# Designing a nanobody against a RelE/ParE family toxin

The target is a type II toxin-antitoxin system RelE/ParE family toxin from Aequorivita.

Target sequence: MDFNLEFSREADIEFNTIDCFFCAIGVGARFHKDFHLQMMRIQSNPFQFQVRYGDIRIVHLKDFKYSIHYNVVNETITVLRILNQHQSY

Starting nanobody, numbered sequentially along the chain: QVQLVESGGGLVQAGGSLRLSCAASRRTSNIKVRAWFRQAPGKEREFVAKITSSGGTTTYGDSVKGRFTISRDNAEYLVYLQMDSLKPEDTAVYYCAASQYYYASGYDELYDYWGQGTQVTVSS

Here is the predicted structure of the unmutated complex.
Amino acid sequence: MDFNLEFSREADIEFNTIDCFFCAIGVGARFHKDFHLQMMRIQSNPFQFQVRYGDIRIVHLKDFKYSIHYNVVNETITVLRILNQHQSY
Amino acid sequence: QVQLVESGGGLVQAGGSLRLSCAASRRTSNIKVRAWFRQAPGKEREFVAKITSSGGTTTYGDSVKGRFTISRDNAEYLVYLQMDSLKPEDTAVYYCAASQYYYASGYDELYDYWGQGTQVTVSS
Repeated sequence: MDFNLEFSREADIEFNTIDCFFCAIGVGARFHKDFHLQMMRIQSNPFQFQVRYGDIRIVHLKDFKYSIHYNVVNETITVLRILNQHQSY
Repeated sequence: QVQLVESGGGLVQAGGSLRLSCAASRRTSNIKVRAWFRQAPGKEREFVAKITSSGGTTTYGDSVKGRFTISRDNAEYLVYLQMDSLKPEDTAVYYCAASQYYYASGYDELYDYWGQGTQVTVSS
């Protein structure tokens, strides 16, 4: 079914910072496409990715070392963080 | 269905200011990002600025950073682009755009709604 999609303030800032960085080094379009693909996977079935800590699920980008951290509550998907895969969580 | 209408374009001298407005024809509850793009003759469409509905986060293209300011009213029916310190190279058709995705970027493929554009001409 259709899920409502929201970004936390942290995720909004993180996305724009990362996108700007990859644009500056000439791979912004690739990053954007990879990110959009993972967001489409999340929206099509938000439960396909296992809960990893608390109520949070994680999807890794295919070609970039970043991960999307999200949860699902009452038909709302909230992207909570977008973190470099080398960071502790 | 959302229709976007730009206004406020015109002719202005270099160093001058202009404010563009973008009106949305209906409620924008499913619109998460509003943005401005511009296209000069013979050039690709260029990202100018965006504003998100969640935190009001703003992002600017490098060529306009520090000179242009995107903002919105409380009702979220109107989005503005305040353009200060205008240069001849800012001459373009300016388009208002909107996306249902919070992660819409300066790449236009995720913007589903577009205005018709308004001409801005900056004379030297």

All structures and binding outcomes here are computational predictions, and none has been measured.

## CDR3 and the target's helices

What happens when the nanobody's CDR3 takes the replacements Y103Q and Y107N?

Result: The design is predicted to bind worse than the starting nanobody, which remains the current lead. Binder Tyr103 originally lies against target Phe7, Phe15, Phe35, His36 and Met39, and binder Tyr107 against target Cys23, Gly28 and Ala29. With both rings exchanged for smaller amides, no reliable binding arrangement emerges, perhaps because too little nonpolar surface remains.

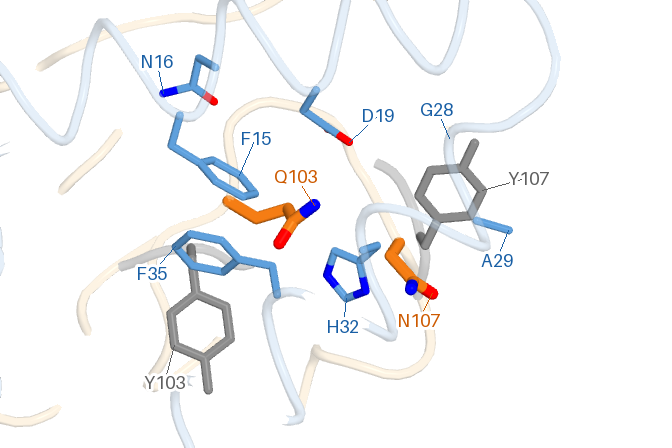
Y103Q and Y107N, laid onto the starting pose near target Phe15, Ala29 and Phe35, with old side chains gray, new ones orange and target residues blue. Throughout, dashed lines are the polar contacts of just the one model drawn; the text follows the consensus of the predictions, so the two can differ.

How does Y103D fare alone?

Result: Predicted affinity falls, and the replacement is dropped. Again the complex cannot be modelled with confidence. Aspartate probably suits this largely hydrophobic pocket poorly, since burying a charge means stripping away its water.

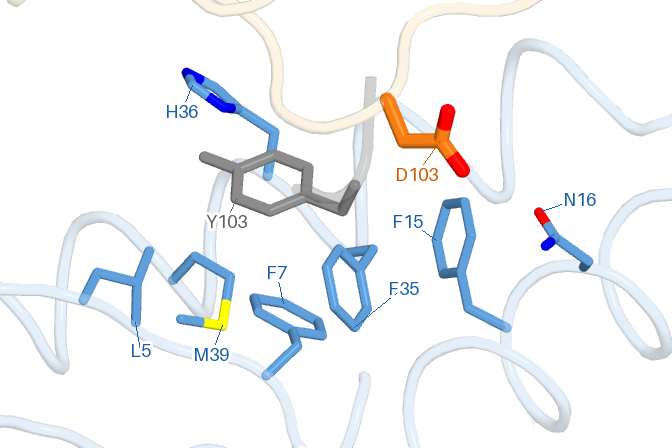
Y103D with target Phe7, Phe15, Phe35 and Met39.

What about Y103W together with Y107F?

Result: This design is predicted to bind far better and becomes the current lead. Binder Trp103 keeps tyrosine's contacts, including a hydrogen bond to target His36, reaches target Leu5 and Met40, and adds a backbone hydrogen bond with target His32. Binder Phe107 gains contact with that histidine but loses the hydrogen bond to target Ala29's backbone, while binder Thr59 now meets target Cys20. A better-filled pocket is a plausible explanation, although neither replacement is tested alone.

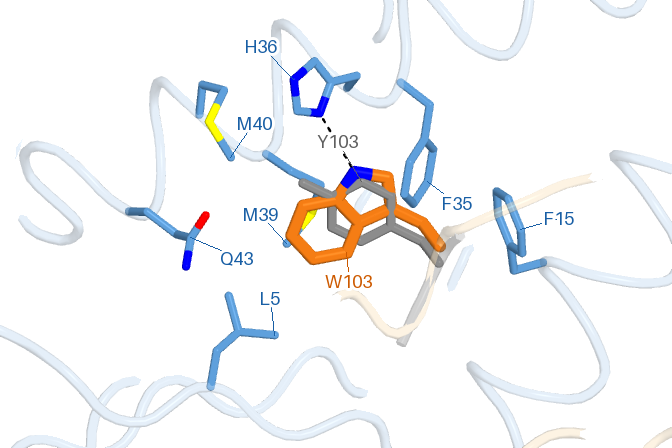
Y103W with target Leu5, Phe15, Phe35, Met39 and Met40.

Does anything change with T59V in CDR2 and F107Y in CDR3?

Result: Predicted affinity rises, so both replacements enter the current lead. Valine, shaped like threonine but nonpolar, lets binder position 59 touch target Asn16 as well as Cys20. Binder Tyr107 keeps the ring contacts and restores the hydrogen bond to target Ala29's backbone. Either could contribute.

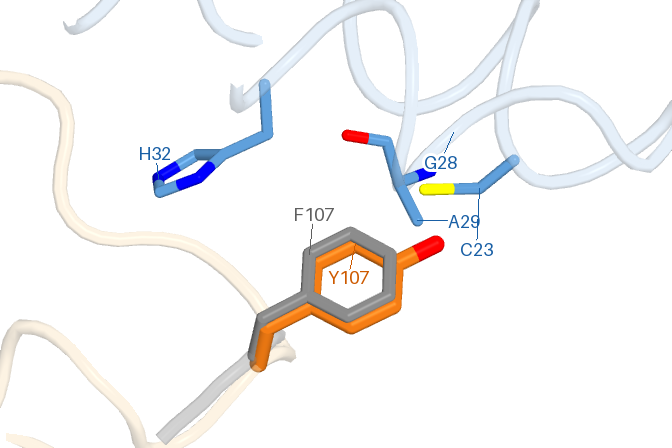
F107Y with target Cys23, Gly28, Ala29 and His32.

## Along CDR2 and CDR3

Where do Y102F and S105N, both in CDR3, take the design?

Result: It is predicted to bind worse, and the current lead stands. Without its hydroxyl, binder residue 102 loses a hydrogen bond to target Glu6, and its contact with target Leu5 goes too. Binder Asn105 hydrogen-bonds to target Asn16 and Asp19, which serine does not, and binder Lys32 forms a salt bridge with target Glu6. Yet binder Tyr107 loses its hydrogen bond and Val59 its contact with target Cys20, so the gains seem to come at the neighbors' expense.

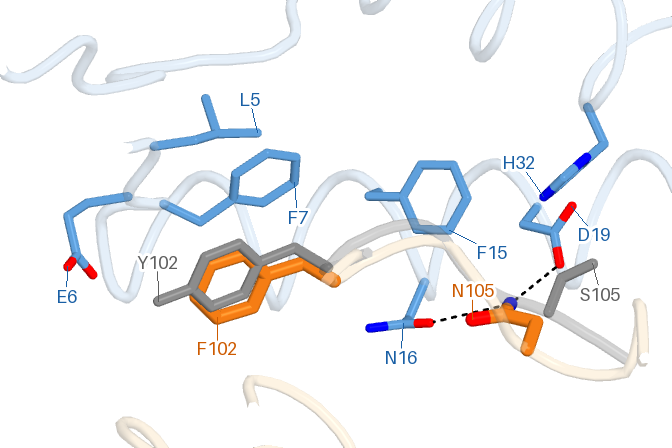
Y102F and S105N with target Glu6, Phe7, Asn16 and Asp19.

What is the effect of combining T52S in CDR2 with W103Y?

Result: Predicted affinity falls sharply, and neither replacement is kept. Binder Ser52 preserves threonine's hydrogen bond to target Asp12 but not its packing. Binder Tyr103 holds tryptophan's hydrogen bonds but no longer reaches target Leu5 or Met40, and binder Tyr102 also leaves that leucine. Since the hydrogen bonds at both replaced positions survive, lost packing is the likelier cause.

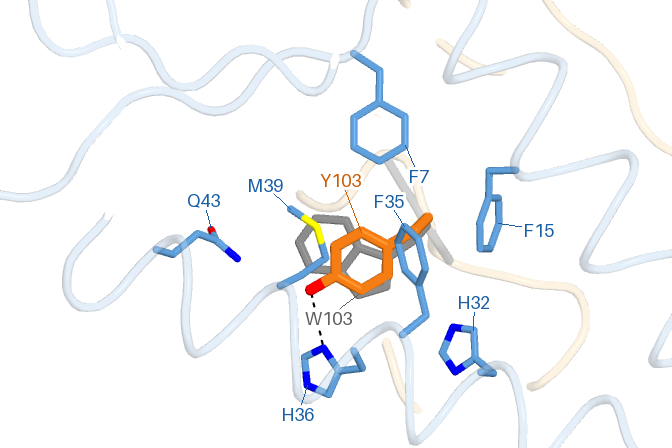
W103Y with target Phe7, Phe15, Phe35, His36 and Met39.

And if those positions take T52N and W103R?

Result: The design is predicted to bind far worse and is set aside. No dependable pose is found, so its contacts cannot be read. Arginine would bring a charge into tryptophan's hydrophobic pocket, a likely penalty, though asparagine beside target Asp12 may share responsibility.

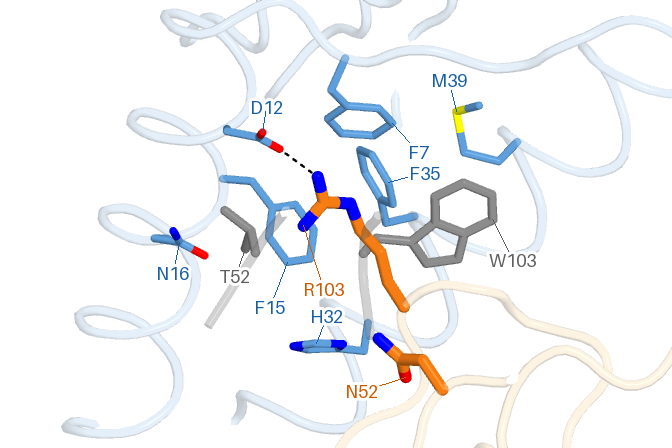
W103R and T52N with target Asp12, Phe15, Phe35 and Met39.

How does the nanobody respond to V59T with G106Y in CDR3?

Result: Predicted affinity falls, leaving the current lead unchanged. Binder Tyr106 rests on target Cys23 and Gly28, where glycine has no lasting contact, and binder Ser105 gains a hydrogen bond to target Asp19. Binder Thr59, however, leaves target Cys20 and only grazes Asn16. Losing valine's packing, or glycine's backbone freedom, may outweigh the additions.

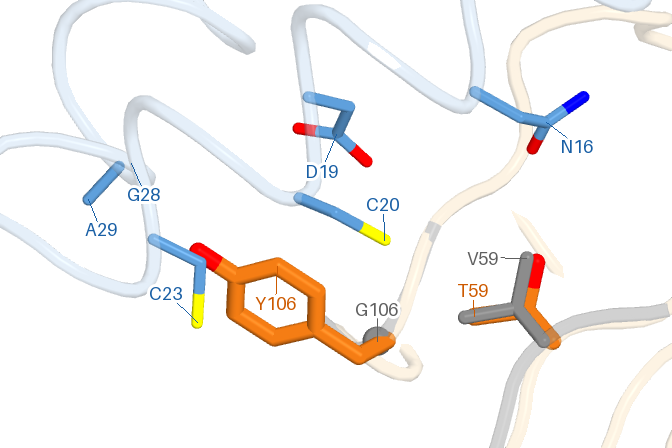
G106Y and V59T with target Asn16, Cys20, Cys23 and Gly28.

What follows from S54Y in CDR2 plus S105G?

Result: This design is predicted to bind worse and is not carried forward. Binder residue 54 goes from brushing target Phe7 and Asp12 to hydrogen-bonding with target Glu6, but binder Tyr102 loses its own bond to that glutamate. Binder position 105 stays only loosely in touch with the target. One hydrogen bond appears to be traded for another, which does not fully explain the decline.

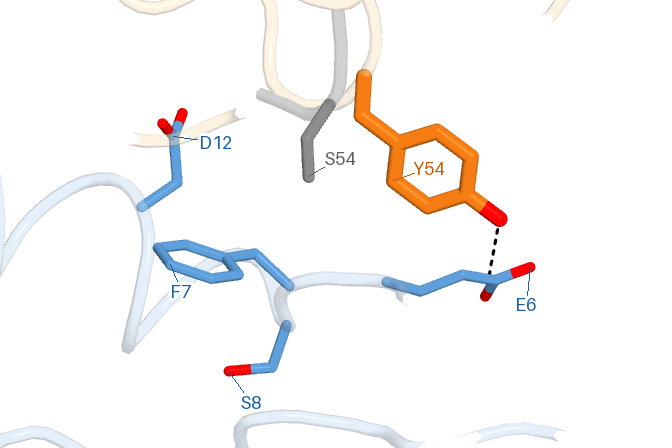
S54Y with target Glu6, Phe7 and Asp12.

What do G55L in CDR2 and Y107G do together?

Result: Predicted affinity falls, and the pair is discarded. Binder Leu55 packs against target Arg9 and Asp12, which glycine hardly reaches. But binder Gly107 gives up all of tyrosine's contacts, and binder Thr52 separates from target Asp12. These losses could mask any benefit from leucine, or from binder Glu109's added contact with target His32.

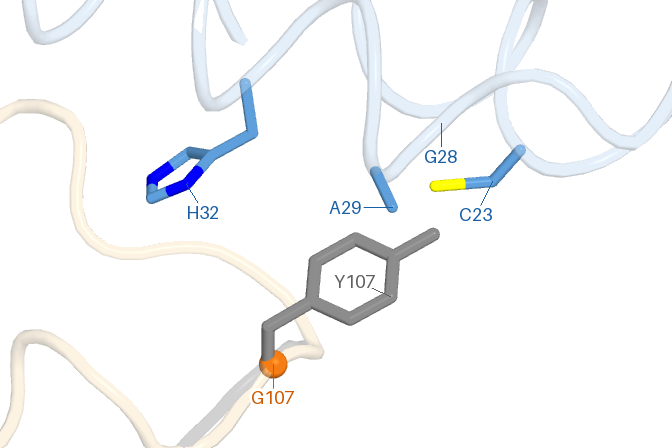
Y107G with target Cys23, Gly28, Ala29 and His32.

How does G55I perform by itself?

Result: The design is predicted to bind better and becomes the current lead. Binder Ile55 covers target Arg9, Asp12 and Ile13, and binder Ser54 gains a hydrogen bond to the same aspartate. The branched hydrocarbon probably suits the target's isoleucine and the nonpolar stem of its arginine, showing that charged residues can offer packing surface too.

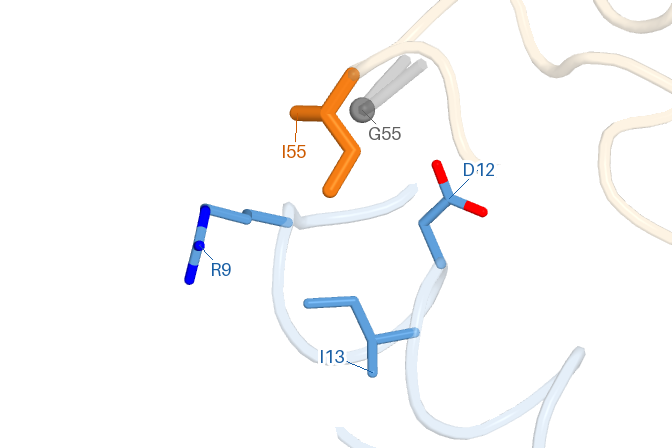
G55I with target Arg9, Asp12 and Ile13.

## Around the target's strand and adjoining helix

What does Y101H in CDR3 change?

Result: Predicted affinity stays about level, so the current lead is retained. Binder Tyr101 only skims target Met40 and Gln43, and histidine makes no persistent contact. There seems to be little here to lose.

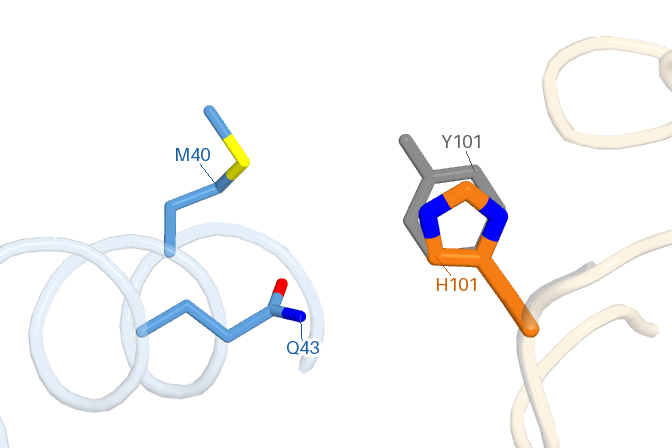
Y101H with target Met40 and Gln43.

What happens with I55H?

Result: The design is predicted to bind worse, and isoleucine stays. Binder His55 hydrogen-bonds to the backbone of target Phe7 and Arg9 and packs against target Ser8, Arg9 and Asp12, but misses Ile13. Binder Ser54 and Ser105 also lose hydrogen bonds, to target Asp12 and His32 respectively. The new polar contacts apparently do not repay these losses.

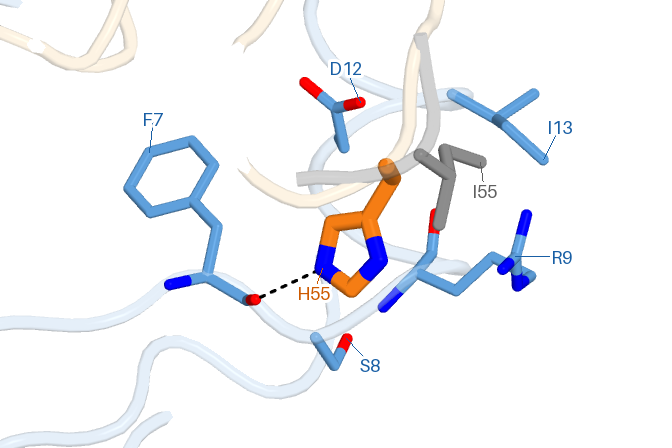
I55H with target Phe7, Ser8, Arg9, Asp12 and Ile13.

How do S54G and T57I, both in CDR2, compare with the current lead?

Result: Predicted binding is much the same, and neither is adopted. Binder Ile57 extends threonine's packing from target Asn16 to Asp12 and Ile13, while binder positions 52, 54 and 57 all lose their hydrogen bonds to that aspartate. Added nonpolar contact may roughly balance the lost bonds.

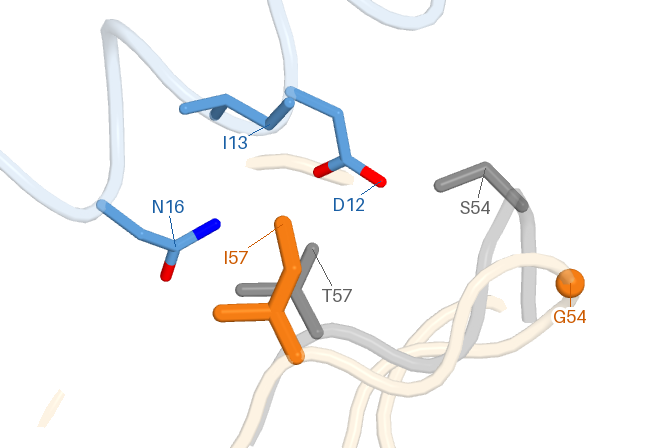
T57I and S54G with target Asp12, Ile13 and Asn16.

What comes of Y102Q?

Result: Predicted affinity falls, so tyrosine is kept. Binder Tyr102 lies along the target strand at Leu5, Glu6 and Phe7, hydrogen-bonding to the glutamate. Glutamine retains only the phenylalanine contact and bonds to target Asp12 instead, while binder Ser54 loses its bond there. A broad ring likely covers this strand better than a flexible amide.

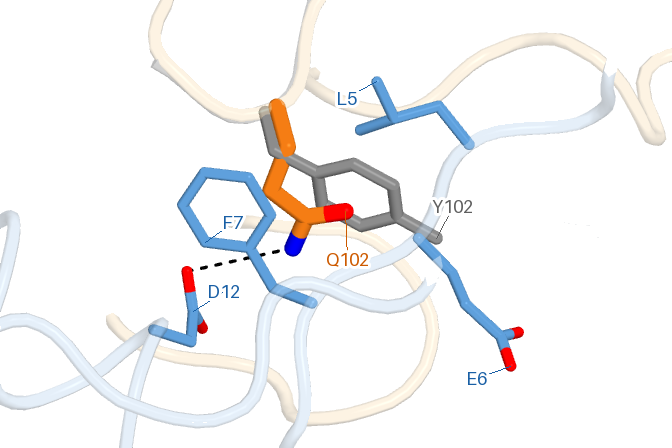
Y102Q with target Leu5, Glu6, Phe7 and Asp12.

What about K32R in CDR1 alongside T52K?

Result: The design is predicted to bind far worse and is dropped. Binder Arg32 merely brushes target Asn4 and Leu5, much as lysine does target Glu6. Binder Lys52 turns threonine's hydrogen bond with target Asp12 into a salt bridge, but binder Ser54 loses its bond there, and binder Ile55 leaves target Arg9 and Ile13. The long lysine may crowd CDR2, although its effect is not separated from arginine's.

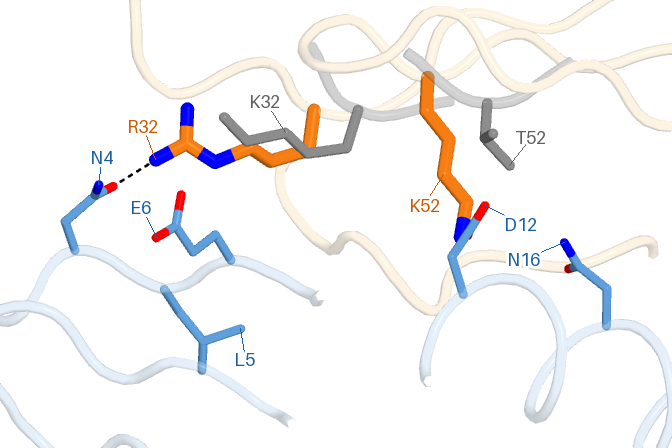
T52K and K32R with target Asn4, Leu5, Glu6 and Asp12.

## The whole interface

The best design carries G55I, T59V and Y103W. Its complex is modelled with confidence, and it is predicted to bind far better than the starting nanobody.

Final sequence: QVQLVESGGGLVQAGGSLRLSCAASRRTSNIKVRAWFRQAPGKEREFVAKITSSIGTTVYGDSVKGRFTISRDNAEYLVYLQMDSLKPEDTAVYYCAASQYYWASGYDELYDYWGQGTQVTVSS

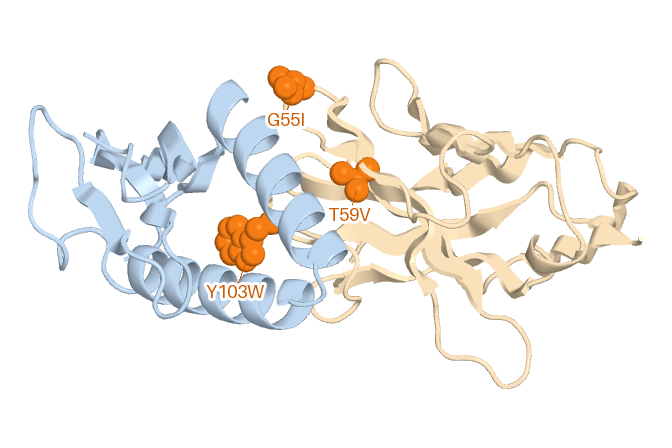
The final complex, with the target pale blue, the nanobody pale orange and side chains that differ from the start as orange spheres.

The predictions favor three aromatic anchors in the binder's CDR3. Trp103 fills the pocket around target Phe15, Phe35 and Met39. Tyr102 covers the target strand at Leu5 to Phe7, and Tyr107 covers target Cys23 to Ala29, each supplying a hydrogen bond as well.

In CDR2, they favor branched nonpolar side chains: binder Ile55 against target Arg9 and Ile13, and binder Val59 against target Asn16 and Cys20. Binder Thr52 both packs and hydrogen-bonds at target Asp12, though every replacement there comes with a second change. Binder position 101, and positions 54 and 57 together, appear more tolerant.

The predictions argue against charge at binder position 103, against giving up the aromatic rings at 102, 103 or 107, and against new hydrogen bonds or salt bridges that come at the cost of a neighbor's fit.